Biochemist: A phenylalanine on a strand marks this site on a KTSC domain-containing protein from Sphingomonadaceae. The binder is a nanobody, numbered sequentially rather than by an antibody scheme.

The target is: MPSSVIRRFDYDERDQRLDIEFVSGNRYSYHQVPARIATALRAATSKGSFFNRRIRDHFAFTRREAD

The starting nanobody is: QVQLVESGGGLVQAGGSLRLSCAVSGRIASNRAIGWFRQAPGKEREFVATIAGINSFGLYADSVKGRFTISRDTAKNMVFLQMNSLKIEDTALYYCAVDRSRYGRLDTKPEDYAYWGQGTQVTVSS

This is the structural model for those sequences.
Amino acid sequence: MPSSVIRRFDYDERDQRLDIEFVSGNRYSYHQVPARIATALRAATSKGSFFNRRIRDHFAFTRREAD
Amino acid sequence: QVQLVESGGGLVQAGGSLRLSCAVSGRIASNRAIGWFRQAPGKEREFVATIAGINSFGLYADSVKGRFTISRDTAKNMVFLQMNSLKIEDTALYYCAVDRSRYGRLDTKPEDYAYWGQGTQVTVSS
């Protein structure tokens, strides 16, 4: 299971893909994420809490290779 | 017990189309992906496409992207692979299988899949 502590994230609106890197170093791409979810994550005071409530187990994801 | 049965294979000319079906009998968790793999003689089984159970997102191998479309009919417990613009190198035995991962993870390696079907042959001629 991914760590809930987010180091950084990026949202590709064209592909509706939310890329998240956790402080653990694990990197995931979440697919078919509506823009409103990415906007809400950006605005959240606790991004880890938001991830656990609205993103974890709600969207298909792939594991990313480190750059 | 879970069983997957492929159908829809056949002989087709290059540039043609085929639609493969994967019928699922039994119960699997709805959040598991169902994927298509293929194996040509003398080669390893390779990933073709997989479809998420959660939101029906399809993931494709680069070699088939833009030509193949994976889809799911949950009411009929069926997964489909629409194959367009077929090439000779698409000739292979095509298998469907269930991703061992749960909760939306999409895997592309055969060792991450279970409940393999028997396969359906696709032969593309010039």

How do they meet?

Structural biologist: That phenylalanine, target F61, forms backbone hydrogen bonds with G104 and L106 in the binder's CDR3 loop, while CDR2 lies against target H31 and Q32. Every structure is predicted, and every effect is computed from the modelled interface, not measured.

Biochemist: With that as the baseline, what about S56D/F57P in CDR2? S56 grazes target Q32, and F57 rests on H31 and Q32.

Structural biologist: The mutant scores below the baseline. It has no reliable pose; losing the aromatic ring may matter, but the two mutations cannot be separated.

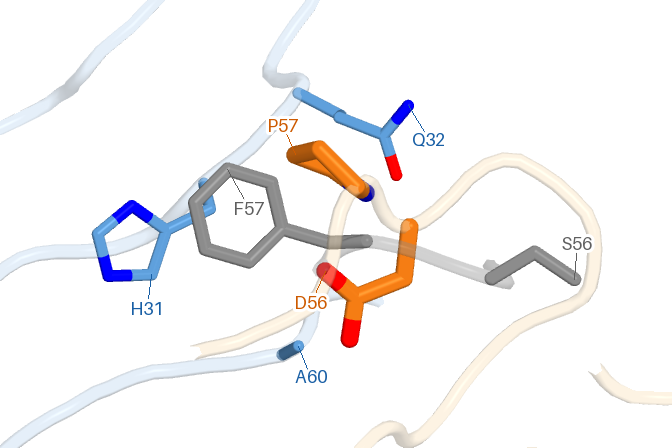
S56D/F57P near target H31, Q32 and A60, with old side chains gray, new ones orange and target residues blue. Here and below, any dashes link polar atoms that lie close in one sampled model; a bond that most other predictions lack is treated as absent in the text.

Biochemist: And F57L/R105Y? F57 covers target H31 and Q32, while R105 in CDR3 leans on target F61, near the similarly charged R63.

Structural biologist: The predicted effect is negative. The placement is uncertain, though leucine may cover less surface, or tyrosine may be too bulky.

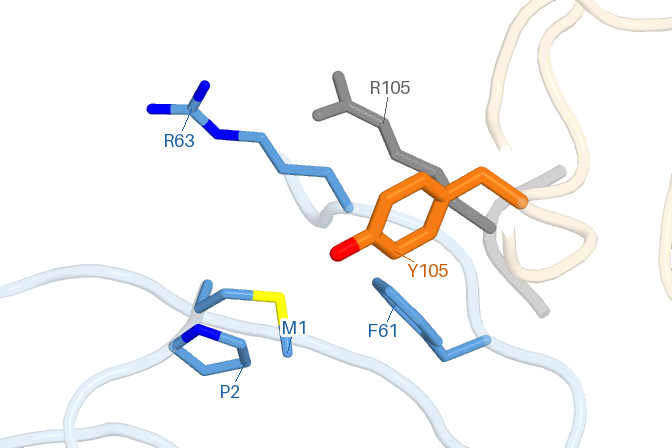
R105Y overlaid on the baseline pose, with target M1, P2, F61 and R63.

Biochemist: What of I54E/Y103F/L106H? I54 in CDR2 brushes target D57 through F59, Y103 meets target D57, and L106 sits on target A60 and T62.

Structural biologist: It ranks worse, without a dependable pose. Glutamate might repel target D57, and histidine might suit a nonpolar contact poorly.

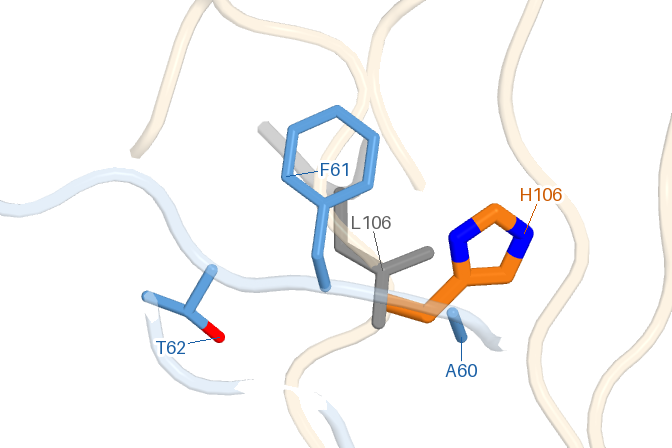
L106H beside target A60, F61 and T62.

Biochemist: G104F/R105F/L106Y puts rings at three positions that contact target F61. How does it fare?

Structural biologist: Predicted affinity decreases. The contacts are unresolved, but three rings could crowd the backbone pairing.

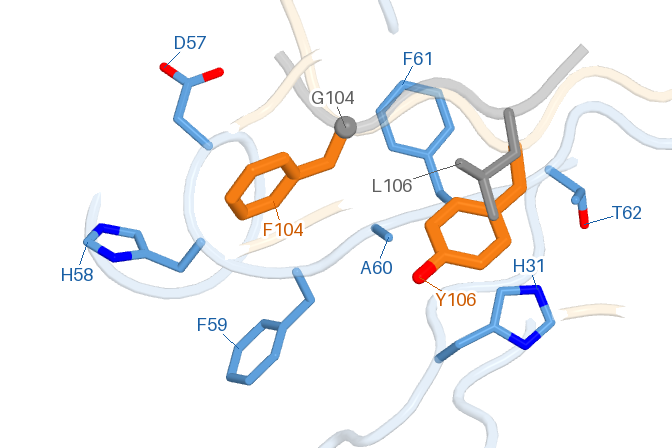
G104F/L106Y with target H31 and D57 through T62.

Biochemist: And R105A/D112R? R105 lies against target F61, near R63; D112 in CDR3 has no consistent contact.

Structural biologist: This is a predicted gain and becomes the baseline. A105 still touches target F61, and binder F57 reaches target A60. Target R63 gains a salt bridge from binder D107 and a hydrogen bond from S101. Removing R105 may relieve crowding or repulsion, but R112 also sits near that target arginine, and neither mutation is isolated.

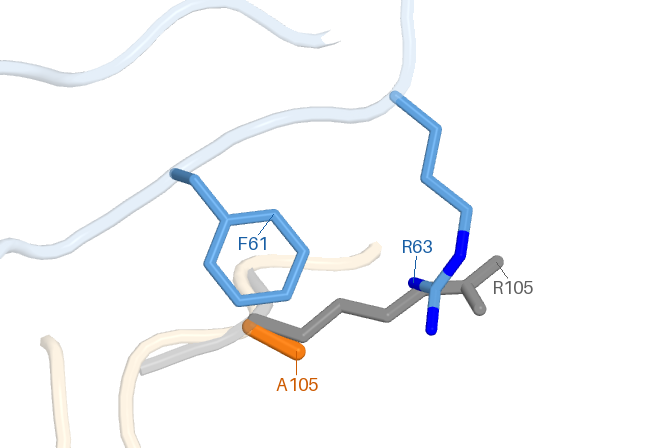
R105A beside target F61 and R63.

Biochemist: What about F57E/A105W? F57 now spans target H31, Q32 and A60, and A105 touches target F61.

Structural biologist: It scores far below the baseline. No trustworthy pose emerges; either a charge replacing the ring or tryptophan's bulk could be responsible.

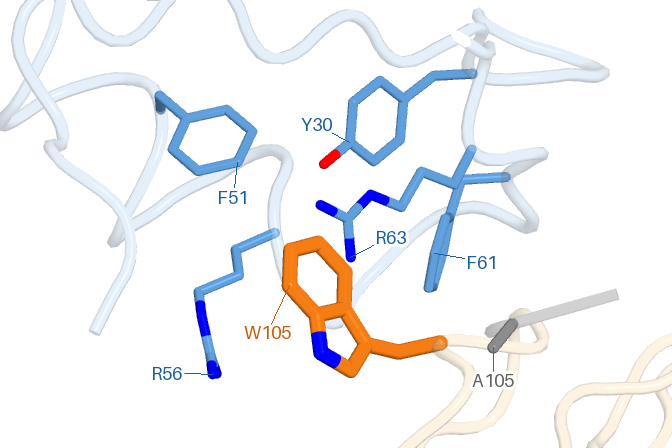
A105W among target Y30, F51, R56, F61 and R63.

Biochemist: And Y103F/L106F, where Y103 rests on target D57, and L106 on target A60 and T62?

Structural biologist: The predicted loss is large, and the geometry is unclear. The tyrosine hydroxyl may matter, or a rigid ring may not fit leucine's place.

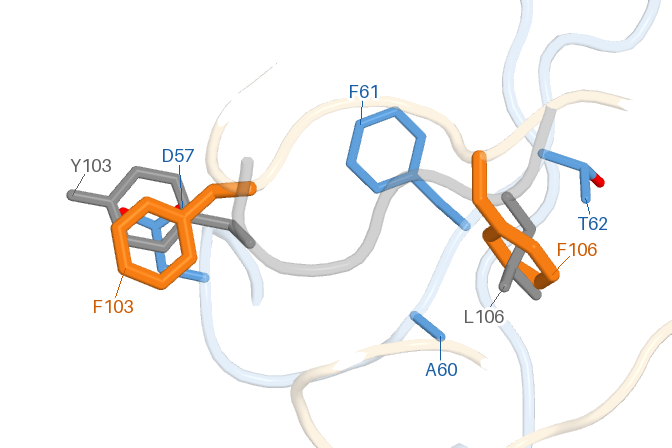
Y103F/L106F with target D57, A60, F61 and T62.

Biochemist: How does N55F/G104N/L106S compare? N55 in CDR2 hydrogen bonds to target Q32, and the other two pair with target F61.

Structural biologist: It ranks far worse. Without a reliable pose, I can only suspect the loss of asparagine's hydrogen bond, glycine's compactness or leucine's nonpolar surface.

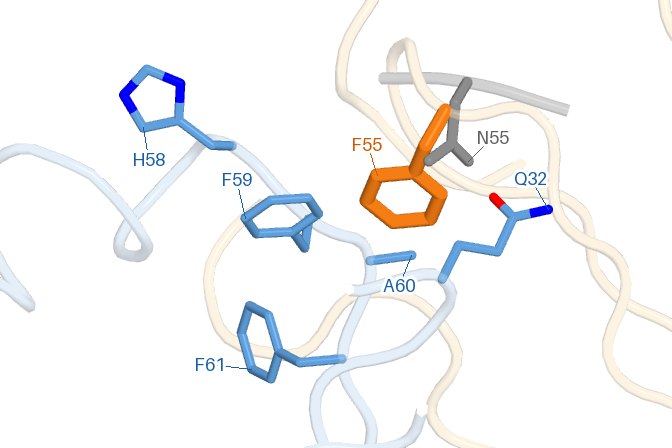
N55F overlaid on the baseline pose, with target Q32 and H58 through F61.

Biochemist: What about I34V/I54K/F57Y? I34 in CDR1 makes no lasting contact, I54 now lies on target H58 and F59, and F57 on target H31, Q32 and A60.

Structural biologist: Predicted affinity increases, and all three join the baseline. V34 stays off the interface, K54 skims target D57 and H58, and Y57 keeps target H31 and Q32. Binder Y103 adds target M1 and R56, L106 adds packing against target F61, and S101 loses its hydrogen bond. Lysine may suit the acidic D57, but no single mutation can take credit.

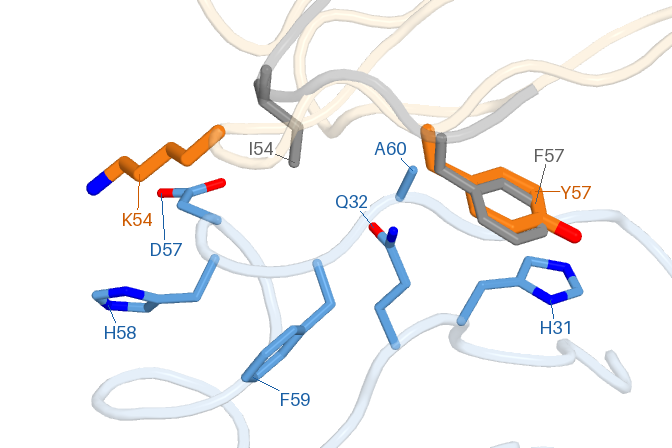
I54K/F57Y with target H31, Q32 and D57 through A60.

Biochemist: And A105W alone, replacing the alanine against target F61?

Structural biologist: The predicted effect is strongly negative. The pose is uncertain, but this position, between two backbone-paired residues, probably lacks room for a large ring.

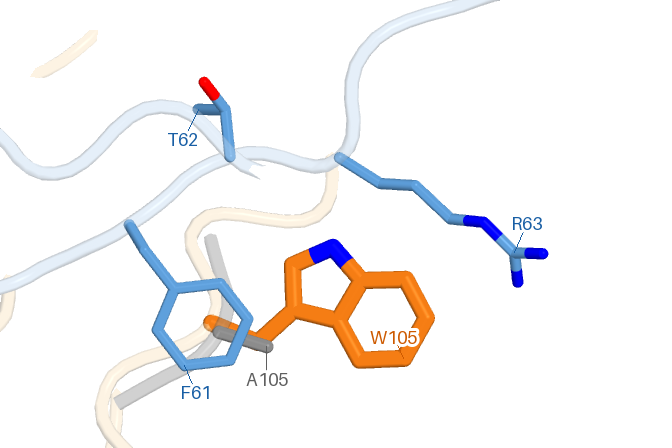
A105W beside target F61, T62 and R63.

Biochemist: What does D107F do? D107 in CDR3 lies against target R63 and forms a salt bridge with it.

Structural biologist: Predicted affinity decreases sharply. No dependable pose is available, but phenylalanine cannot supply the charge pairing, which is the likely cause.

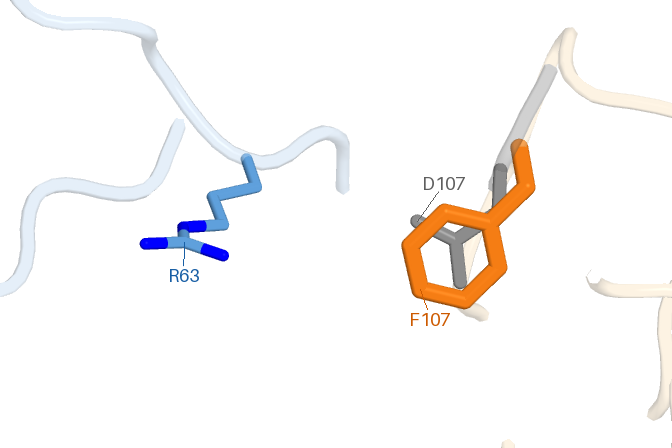
D107F beside target R63.

Biochemist: And A29S in CDR1? A29 has no regular contact with the target.

Structural biologist: It scores far above the baseline and replaces it. S29 only grazes target D57, but binder N31 now hydrogen bonds to D57 and the backbone of target R56, and rests on H58. Serine may help position the loop so that N31 engages this polar patch.

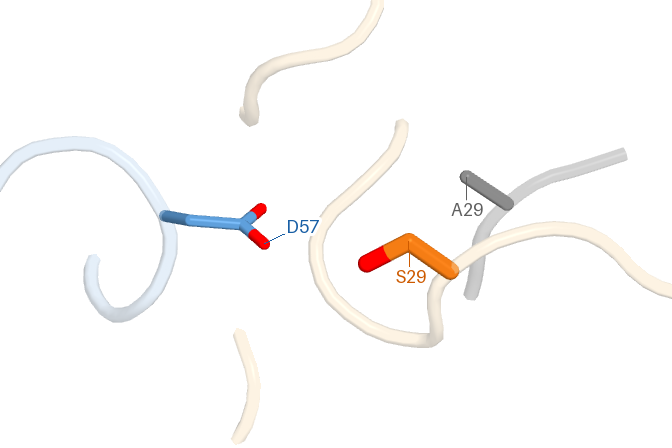
A29S beside target D57.

Biochemist: What about S56R/R112G? S56 brushes target Q32, and R112 lies against target R63 despite their shared charge.

Structural biologist: That brings a large predicted loss. Binder R56 still only brushes target Q32, and G112 loses the contact, although N55 gains a hydrogen bond to the Q32 backbone. Lost packing or a looser CDR3 could explain it, but S56R may contribute too.

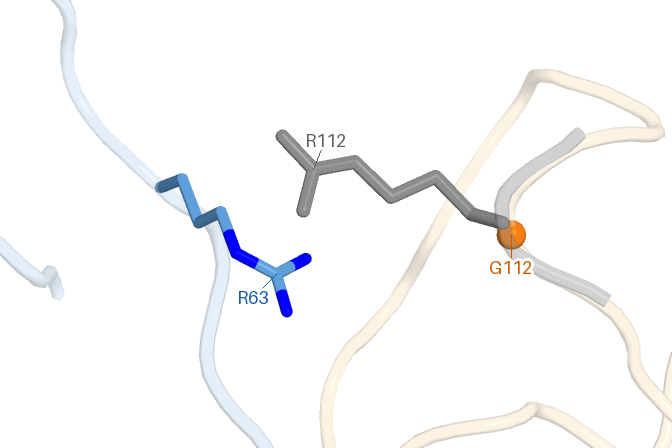
R112G beside target R63.

Biochemist: And L59Y in CDR2, where leucine just reaches target T62?

Structural biologist: It ranks about level, so the baseline keeps leucine. Y59 settles against target T62, and binder N31 shifts its hydrogen bond with target D57 to the backbone. The added contact brings no evident benefit.

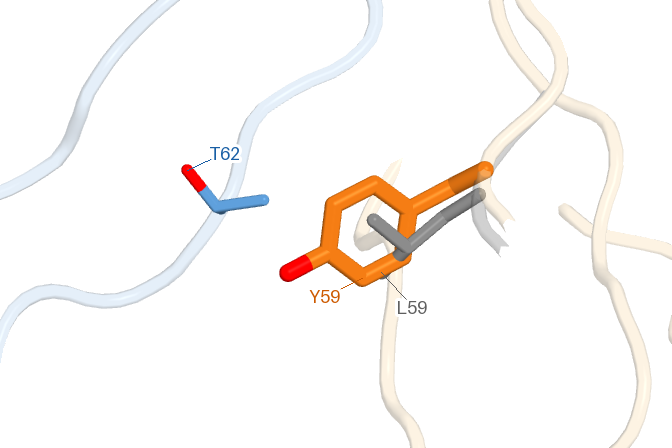
L59Y beside target T62.

Biochemist: How about K54N? In this baseline, K54 hydrogen bonds to the backbones of target D57 and H58 and lies along H58.

Structural biologist: The mutant ranks far worse. N54 contacts target H58 and F59 and bonds to the A60 backbone, but binder N31 loses its hydrogen bonds to target R56 and D57 and its packing on H58. Lysine probably supports the arrangement that engages N31.

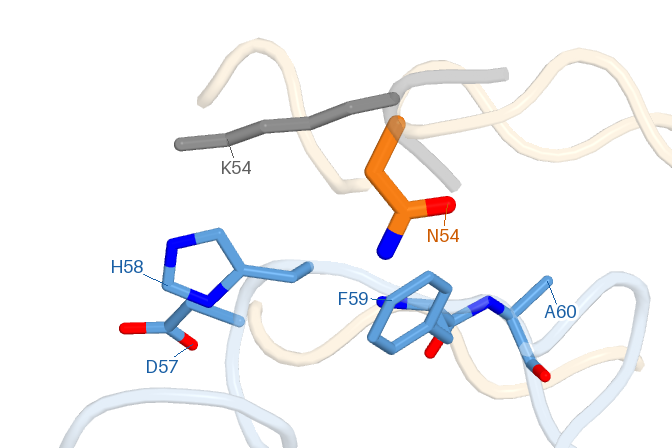
K54N with target D57, H58, F59 and A60.

Biochemist: And K54L, replacing that same lysine against target D57 and H58?

Structural biologist: Predicted affinity decreases steeply. L54 covers target D57 through F59, and binder N55 bonds to target H31 and Q32. However, lysine's hydrogen bonds are gone, and N31 loses its packing and its bond to target R56. Nonpolar contact seems a poor substitute for that network.

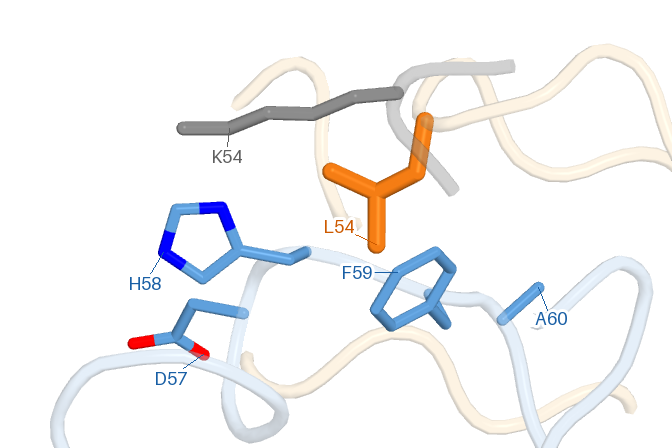
K54L with target D57, H58, F59 and A60.

Biochemist: What does Y103W do? Y103 rests on target R56 and D57.

Structural biologist: It scores below the baseline. W103 touches the same two residues, so the contacts do not explain the loss.

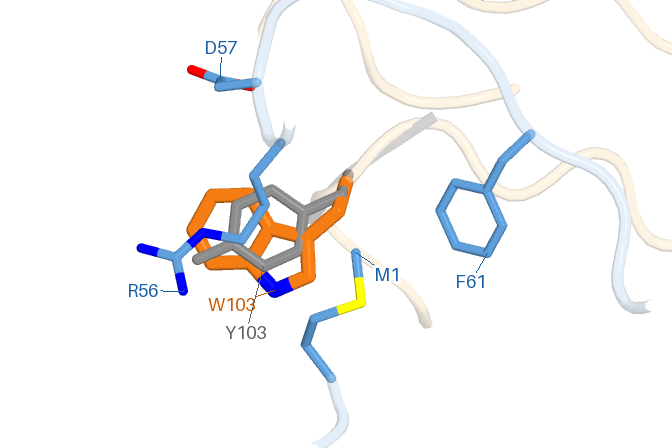
Y103W with target M1, R56, D57 and F61.

Biochemist: Which design ranks best overall?

Structural biologist: The one carrying A29S/I34V/I54K/F57Y/R105A/D112R, which scores far above the start and has a confidently predicted interface.

Its sequence is: QVQLVESGGGLVQAGGSLRLSCAVSGRISSNRAVGWFRQAPGKEREFVATIAGKNSYGLYADSVKGRFTISRDTAKNMVFLQMNSLKIEDTALYYCAVDRSRYGALDTKPERYAYWGQGTQVTVSS

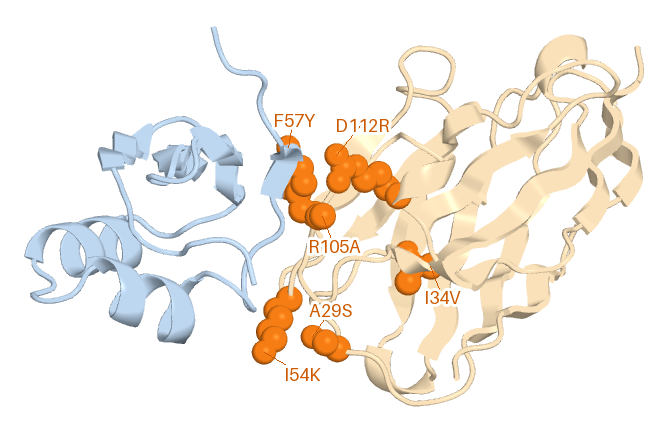
The whole final complex, with the target pale blue, the binder pale orange and side chains that differ from the start as orange spheres.

Biochemist: So what does this target want from a binder?

Structural biologist: The predictions favor a compact G104, A105 and L106 stretch that pairs backbones with target F61, with the leucine spread over A60 through T62. They favor acidic D107 against target R63, with R112 alongside. For the target loop from R56 to H58, they favor hydrogen bonds from binder K54 and N31, serine at 29 and tyrosine at 103. An aromatic residue at binder 57 covers target H31 and Q32, though it is never varied alone.

They disfavor tryptophan at 103 or 105, phenylalanine at 107, and asparagine or leucine at 54. Mutants that alter G104, L106 or R112, or remove the aromatic ring at 57, also rank worse, but each carries other mutations, so those warnings are less certain.